A lysine sat in the middle of our site, on a strand whose backbone was free to pair with another protein. That strand belonged to an FkbM family methyltransferase from Pseudomonadota, and its partner was a 94-residue minibinder. Every structure and every change in binding here was computed, and none was measured.

This was the target: MLDPGELVAPALLKIDVQGHEYEALEGAAGVLAGFEQVVVEVSFVELYEGQKLAGDVTALLHDAGFALAGVFNLRRARSGACLQADFLFERGGGGD

And this was the starting binder: GPPRLVVTVVNTLDRLRRHAAESLREALRTGPRVFHVTFLTGPPAERARIRRAAARLGREYRRRGVRARFLPVDPSVTVDEALRGPEAAELQAQ

Computed backbone of the complex, before any changes:
Amino acid sequence: MLDPGELVAPALLKIDVQGHEYEALEGAAGVLAGFEQVVVEVSFVELYEGQKLAGDVTALLHDAGFALAGVFNLRRARSGACLQADFLFERGGGGD
Amino acid sequence: GPPRLVVTVVNTLDRLRRHAAESLREALRTGPRVFHVTFLTGPPAERARIRRAAARLGREYRRRGVRARFLPVDPSVTVDEALRGPEAAELQAQ
Repeated sequence: MLDPGELVAPALLKIDVQGHEYEALEGAAGVLAGFEQVVVEVSFVELYEGQKLAGDVTALLHDAGFALAGVFNLRRARSGACLQADFLFERGGGGD
Repeated sequence: GPPRLVVTVVNTLDRLRRHAAESLREALRTGPRVFHVTFLTGPPAERARIRRAAARLGREYRRRGVRARFLPVDPSVTVDEALRGPEAAELQAQ
């Protein structure tokens, strides 16, 4: 098991895997403790078959000890519906 | 504080190019103190193109004094496995 001090710190993880964000983060579970921040592009609508959405990604990272700390680069459909954004998560639960 | 290590995972050449454009400007601003590692998990059909792009980006970053690695990995390799692999030894505190 990777201890939090095994990585050069502070460490940021950036996930940009178009449709597979949840699975990539799931496959990072053993090392997430070594990161202070995670940036991931999330979707609000299913753009890829079976894609987990922003809520699922947020719950996964919350369970890993992160809280949403920022939202950037919002992309919208012509209808105005939100499609995707970059979420910044930070360790420490954002205001405990 | 700002990170000392940035690990990025991308799965397409388009995402790699976008990442490189954004990250190179920031890395040049912050200088050599930040170590950038990018894992490229793109499909096997794109493997040769991904390897060439990774090599080119690695040379460009090194020319400009940015510590960086661009590492093609098989799509079946998890982030845990990649970070525990031999290429990742540099990511650990020295």

The binder laid its first strand, Leu5 to Val9, alongside the target, making backbone hydrogen bonds to target Pro10, Leu12, Asp16 and that lysine, Lys14. Its first helix supplied salt bridges, its third lay against the target around Gly27, and its fourth reached target Glu6 and Val8. Each mutant was made from, and compared with, the best design so far, which I'll call the parent sequence.

We began with leucine 5 to isoleucine and valine 6 to leucine. Binder Leu5 had rested against target Leu7, Val8 and Ala11, and binder Val6 against target Leu12. The pair was expected to lower affinity greatly. The binder could no longer be placed with confidence, suggesting that side-chain shape mattered on this strand, though neither mutation could be blamed alone.

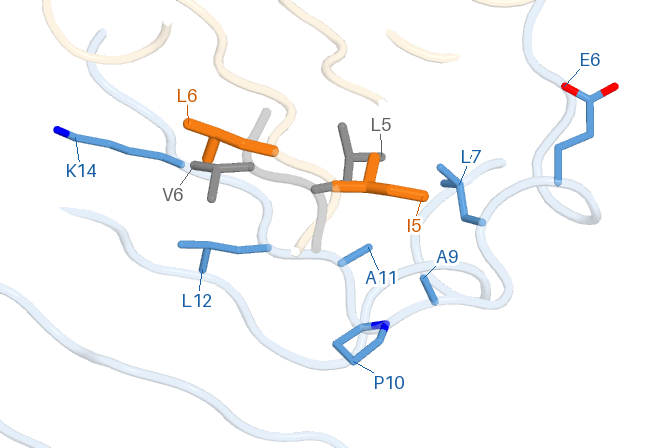
Leucine 5 to isoleucine and valine 6 to leucine, with old side chains gray, new ones orange, and target residues, including Leu7, Ala11 and Leu12, blue. Throughout, dashed lines are the polar contacts of just the one model drawn; some don't hold up in repeat predictions, and the text doesn't count them.

Next came valine 6 to aspartate with aspartate 80 to tryptophan. Binder Val6 had touched target Leu12, while binder Asp80 had hydrogen-bonded to the target backbone at Gly27, Gly30 and Val31. With both introduced, what we saw was far looser predicted binding. No reliable pose emerged. A charge beside a leucine, or a bulky ring in a snug polar site, could each have been responsible.

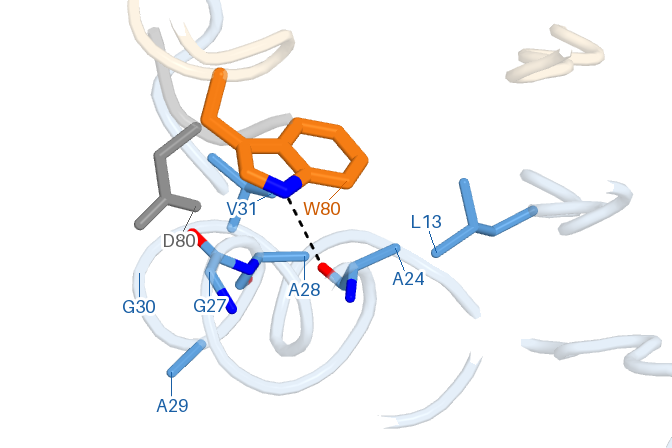
Aspartate 80 to tryptophan, near target Gly27, Ala28, Gly30 and Val31.

Another mutant combined asparagine 11 to leucine with arginine 15 to lysine. Binder Asn11 had hydrogen-bonded to the backbone of target Val17, and binder Arg15 had formed salt bridges with target Asp16 and Glu41. The computed verdict was that it bound worse. Yet the lysine kept both bridges, and the leucine still touched target Val17, with a backbone bond now to target Asp16. New polar contacts even appeared elsewhere, so the contacts did not readily explain the loss.

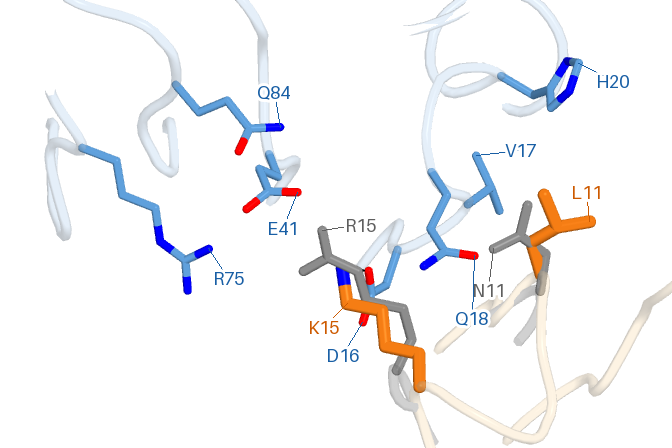
Asparagine 11 to leucine and arginine 15 to lysine, near target Asp16, Val17, Gln18 and Glu41.

Arginine 15 to glutamine then came with glutamate 22 to lysine. Like Arg15, binder Glu22 had formed a salt bridge, in its case with target Lys14. These mutations were expected to leave affinity about intact. Binder Gln15 hydrogen-bonded to target Asp16, and binder Lys22 found no lasting partner. The bridges probably contributed little overall, as often happens where water competes for charges.

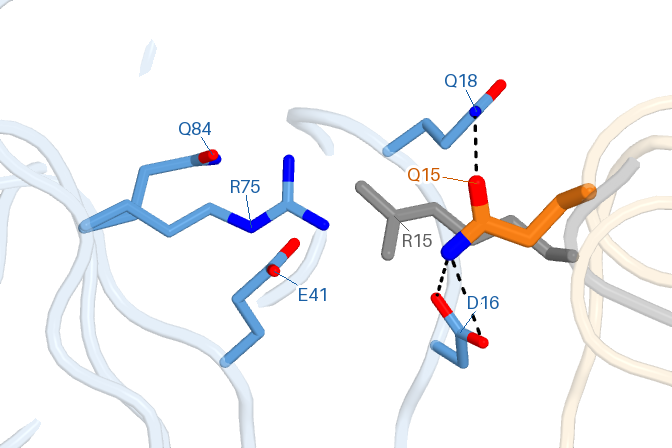
Arginine 15 to glutamine, beside target Asp16, Gln18 and Glu41.

What about arginine 15 to valine alone? Besides its bridges, the arginine had leaned on target Asp16 and Gln18. What we saw was roughly steady predicted binding. Valine touched those same residues, which suggested that this position needed neither a charge nor a side-chain hydrogen bond.

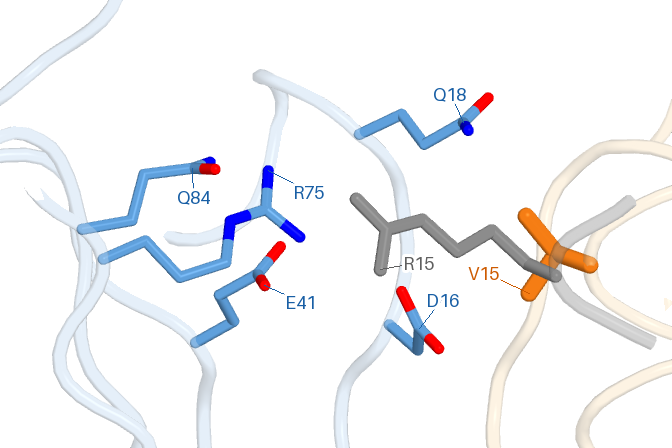
Arginine 15 to valine, beside target Asp16, Gln18 and Glu41.

Back on the strand, we had valine 7 to proline. Binder Val7 had made backbone bonds with target Leu12 and Lys14 and nestled against target Leu13 and Phe35. By the prediction, this mutant bound far worse. No trustworthy placement remained. Proline lacks an amide hydrogen and restricts the backbone, so it likely broke the strand pairing.

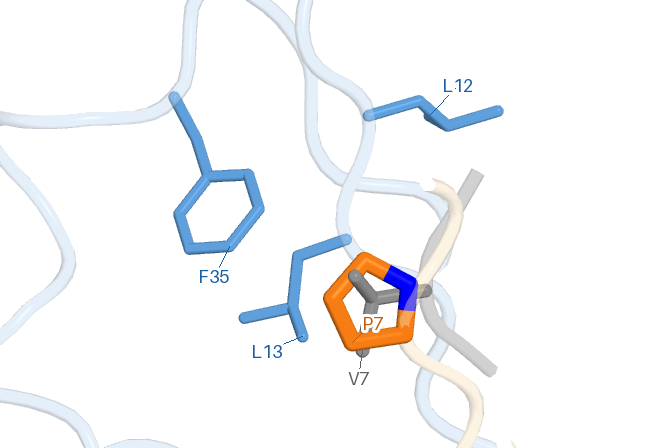
Valine 7 to proline, near target Leu12, Leu13 and Phe35.

In the binder's fourth helix, alanine 88 to phenylalanine replaced a residue with no lasting target contact. This was expected to raise affinity. The ring reached target Leu7, while binder Gln92 gained contacts with target Leu7 and Val8, including a hydrogen bond to the latter's backbone. Covering more nonpolar surface probably helped, and this mutant became the parent sequence.

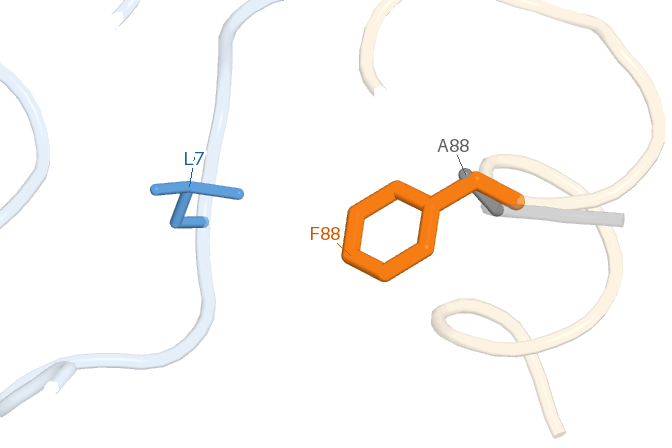
Alanine 88 to phenylalanine, beside target Leu7.

Threonine 78 to glycine changed a binder loop residue that had rested on target Gly27. With it introduced, we saw looser predicted binding. Glycine lost that contact, and may also have made the approach to the third helix too flexible.

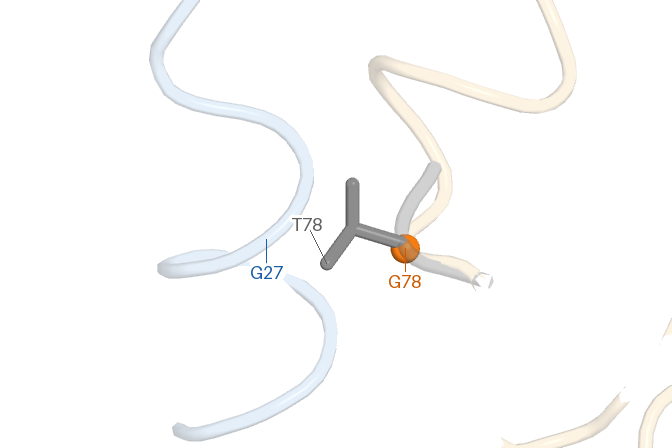
Threonine 78 to glycine, beside target Gly27.

Then came asparagine 11 to methionine with arginine 84 to isoleucine. The old residues had hydrogen-bonded to the target backbone at Val17 and Gly30, respectively. The computed verdict was much worse binding. Methionine still touched target Val17, but both bonds vanished and isoleucine held no steady contact. The binder shifted, and its Arg4 and Gln92 lost contacts too. That wider disturbance may explain the drop, though either mutation could have started it.

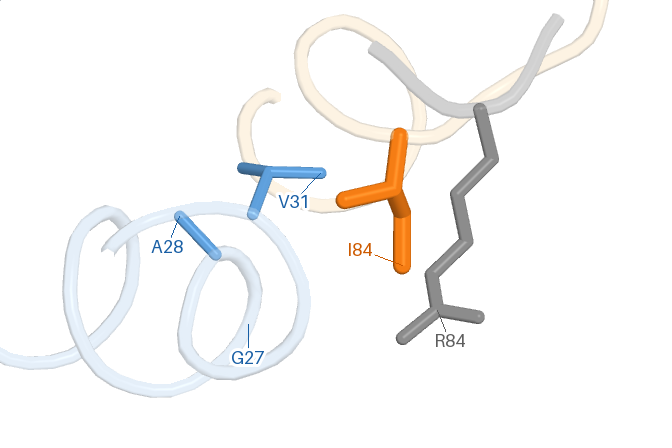
Arginine 84 to isoleucine, with the old binder laid onto the new pose, near target Gly27, Ala28 and Val31.

Tyrosine 61 to phenylalanine arrived with valine 79 to isoleucine. Binder Tyr61 had made no persistent target contact, and binder Val79 had touched target Ala28. Together they were expected to raise affinity. Phenylalanine also stayed out of contact, while isoleucine reached target Ala24 as well as Ala28. Binder His19 gained a hydrogen bond to target Asp16, and binder Gln92 met target Leu2. Fuller packing against the target helix was a plausible reason, though untested alone. Both mutations joined the parent sequence.

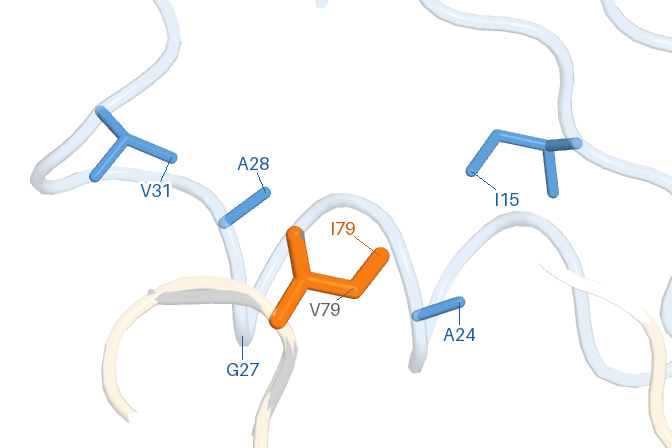
Valine 79 to isoleucine, near target Ile15, Ala24, Ala28 and Val31.

One helical turn along, leucine 83 to tyrosine replaced a binder side chain lying against target Val31 and Phe35. What we saw was far looser predicted binding. Tyrosine kept both neighbours, but binder Pro3 and Arg4 lost contacts, including a backbone bond to target Pro10. Perhaps the larger, more polar ring fitted poorly and pried the start of the binder away.

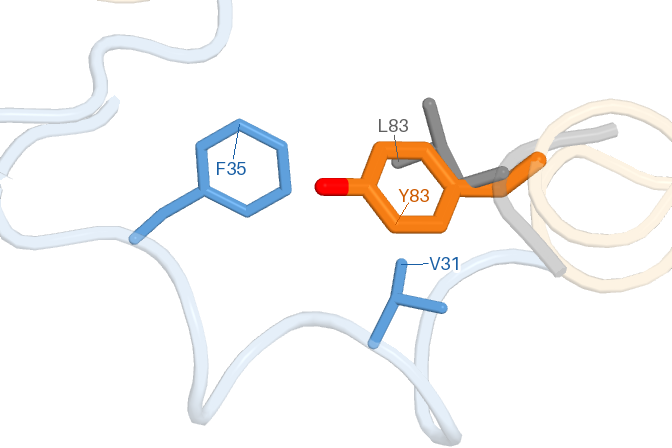
Leucine 83 to tyrosine, beside target Val31 and Phe35.

We moved to arginine 4 to glutamine with leucine 5 to phenylalanine. Binder Arg4 had touched target Ala9 and Pro10, and binder Leu5 had met target Leu7, Val8 and Ala11. In the prediction, this pair made it bind worse. Glutamine kept only a packing contact with target Pro10, phenylalanine kept only the backbone bonds, and binder Gln92 lost its bond to target Val8. Strand pairing apparently needed support from well-fitted side chains.

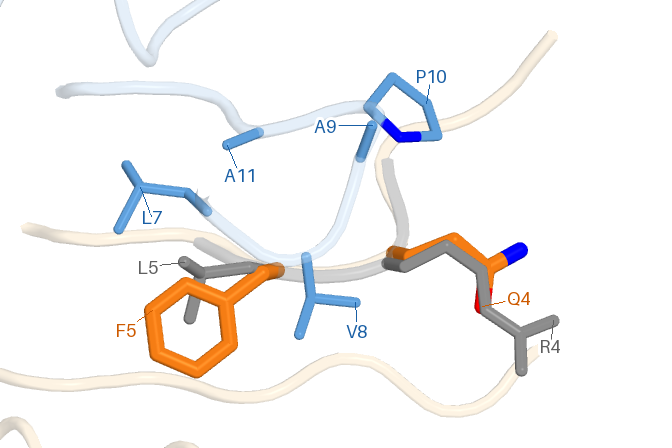
Arginine 4 to glutamine and leucine 5 to phenylalanine, along target Leu7 to Ala11.

Valine 7 to threonine was paired with glutamine 92 to methionine. Binder Val7 had sat against target Leu13 and Phe35, and binder Gln92 had hydrogen-bonded to the target backbone at Glu6 and Val8. These were expected to lower affinity sharply. Threonine preserved valine's contacts, whereas methionine merely grazed target Val8. The cost could have come from a hydroxyl in greasy surroundings, from losing glutamine's contacts, or from both.

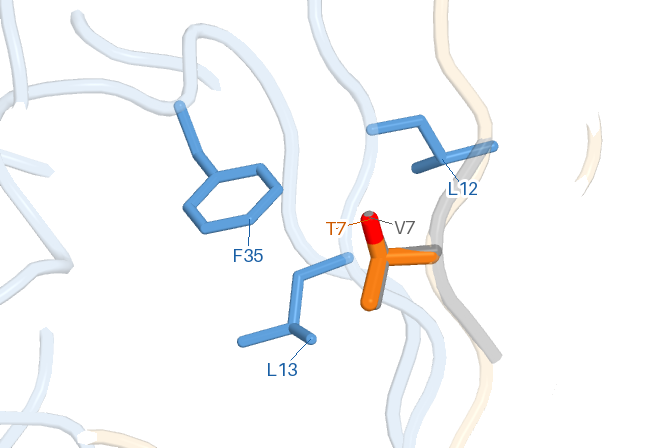
Valine 7 to threonine, near target Leu12, Leu13 and Phe35.

Valine 6 to histidine altered a binder residue that by now touched both target Leu12 and Lys14. Once it was introduced, we saw looser modelled binding. Histidine kept only Leu12, although binder Asp80 gained a bond to the backbone of target Ala29. Valine's compact, strand-favoring shape probably suited this spot, consistent with the earlier leucine and aspartate mutants.

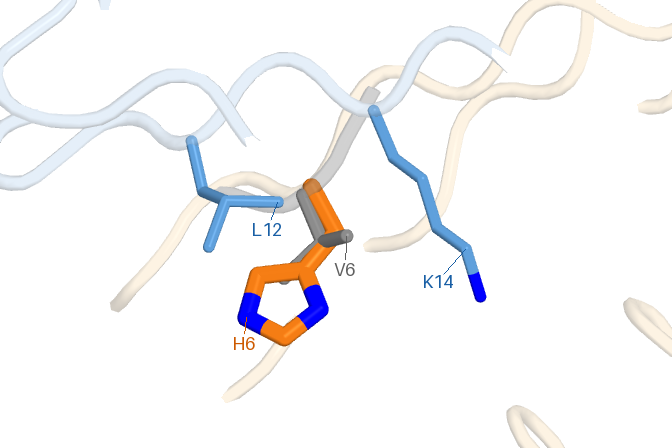
Valine 6 to histidine, beside target Leu12 and Lys14.

Next we had asparagine 11 to alanine with arginine 33 to isoleucine. Binder Asn11 had touched and hydrogen-bonded to target Val17, while Arg33, on the binder's second strand, had no regular target partner. The computed verdict was better binding. Alanine touched target Val17 without the bond, and isoleucine reached target Val8. Binder Phe39 also met target Val17, and binder Arg84 replaced Gln92 against target Leu2. Added nonpolar contact may have outweighed the lost bond, but the credit could not be divided. Both mutations entered the parent sequence.

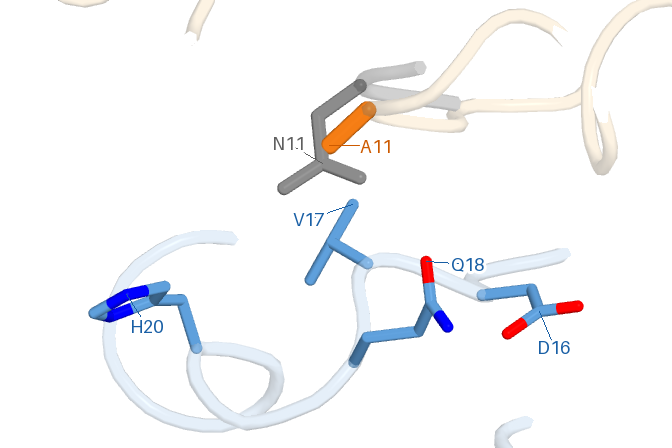
Asparagine 11 to alanine, near target Asp16, Val17 and Gln18.

Threonine 78 to phenylalanine came with phenylalanine 88 to leucine, at binder positions that had touched target Gly27 and Leu7, respectively. They were expected to leave affinity about unchanged. The new ring still met target Gly27, leucine only brushed target Leu7, and binder Arg84 moved from target Leu2 to Val31. Small gains and losses may have cancelled, and the parent sequence stayed as it was.

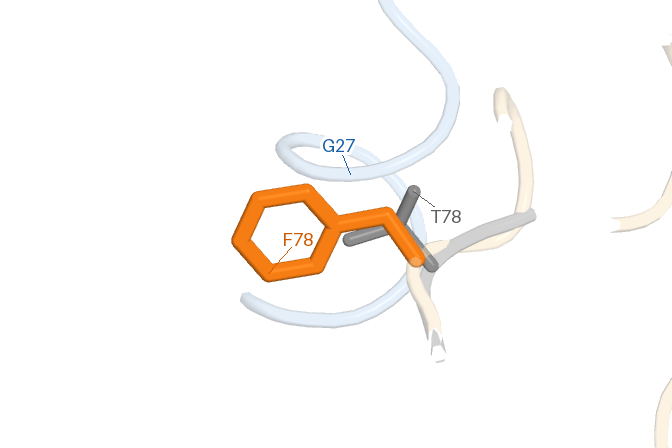
Threonine 78 to phenylalanine, beside target Gly27.

The best design therefore carried asparagine 11 to alanine, arginine 33 to isoleucine, tyrosine 61 to phenylalanine, valine 79 to isoleucine and alanine 88 to phenylalanine. It was predicted to bind far better than the start, with a confidently modelled interface.

This was its sequence: GPPRLVVTVVATLDRLRRHAAESLREALRTGPIVFHVTFLTGPPAERARIRRAAARLGREFRRRGVRARFLPVDPSVTIDEALRGPEFAELQAQ

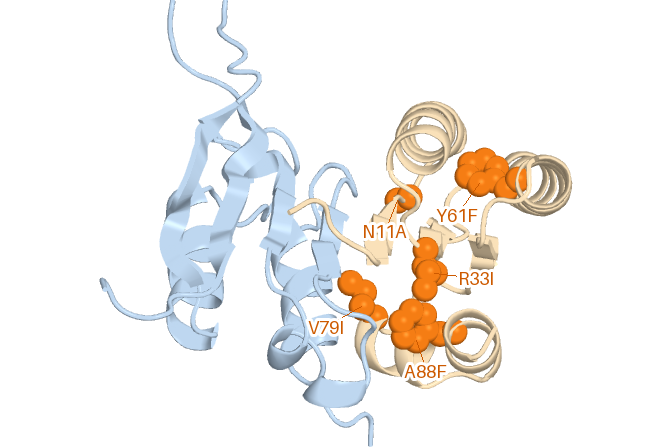
The whole final complex, with the target pale blue, the binder pale orange, and side chains that differ from the start as orange spheres.

So what did this target want? The predictions favored a binder strand paired with the target from Pro10 to Asp16, keeping binder Leu5, Val6 and Val7. Around it, they favored fitted nonpolar side chains: binder Ile79 against target Ala24 and Ala28, binder Leu83 against target Val31 and Phe35, and binder Phe88 and Ile33 over target Leu7 and Val8. The favored binder also had a small residue at 11, with Asp80 and Gln92 bonding to the target backbone, although these choices, like those at 5, 33 and 79, rested on paired mutations. The salt bridges from binder positions 15 and 22 appeared dispensable. What the predictions advised against in the binder was proline or bulkier residues within the pairing strand, glycine at 78 and tyrosine at 83.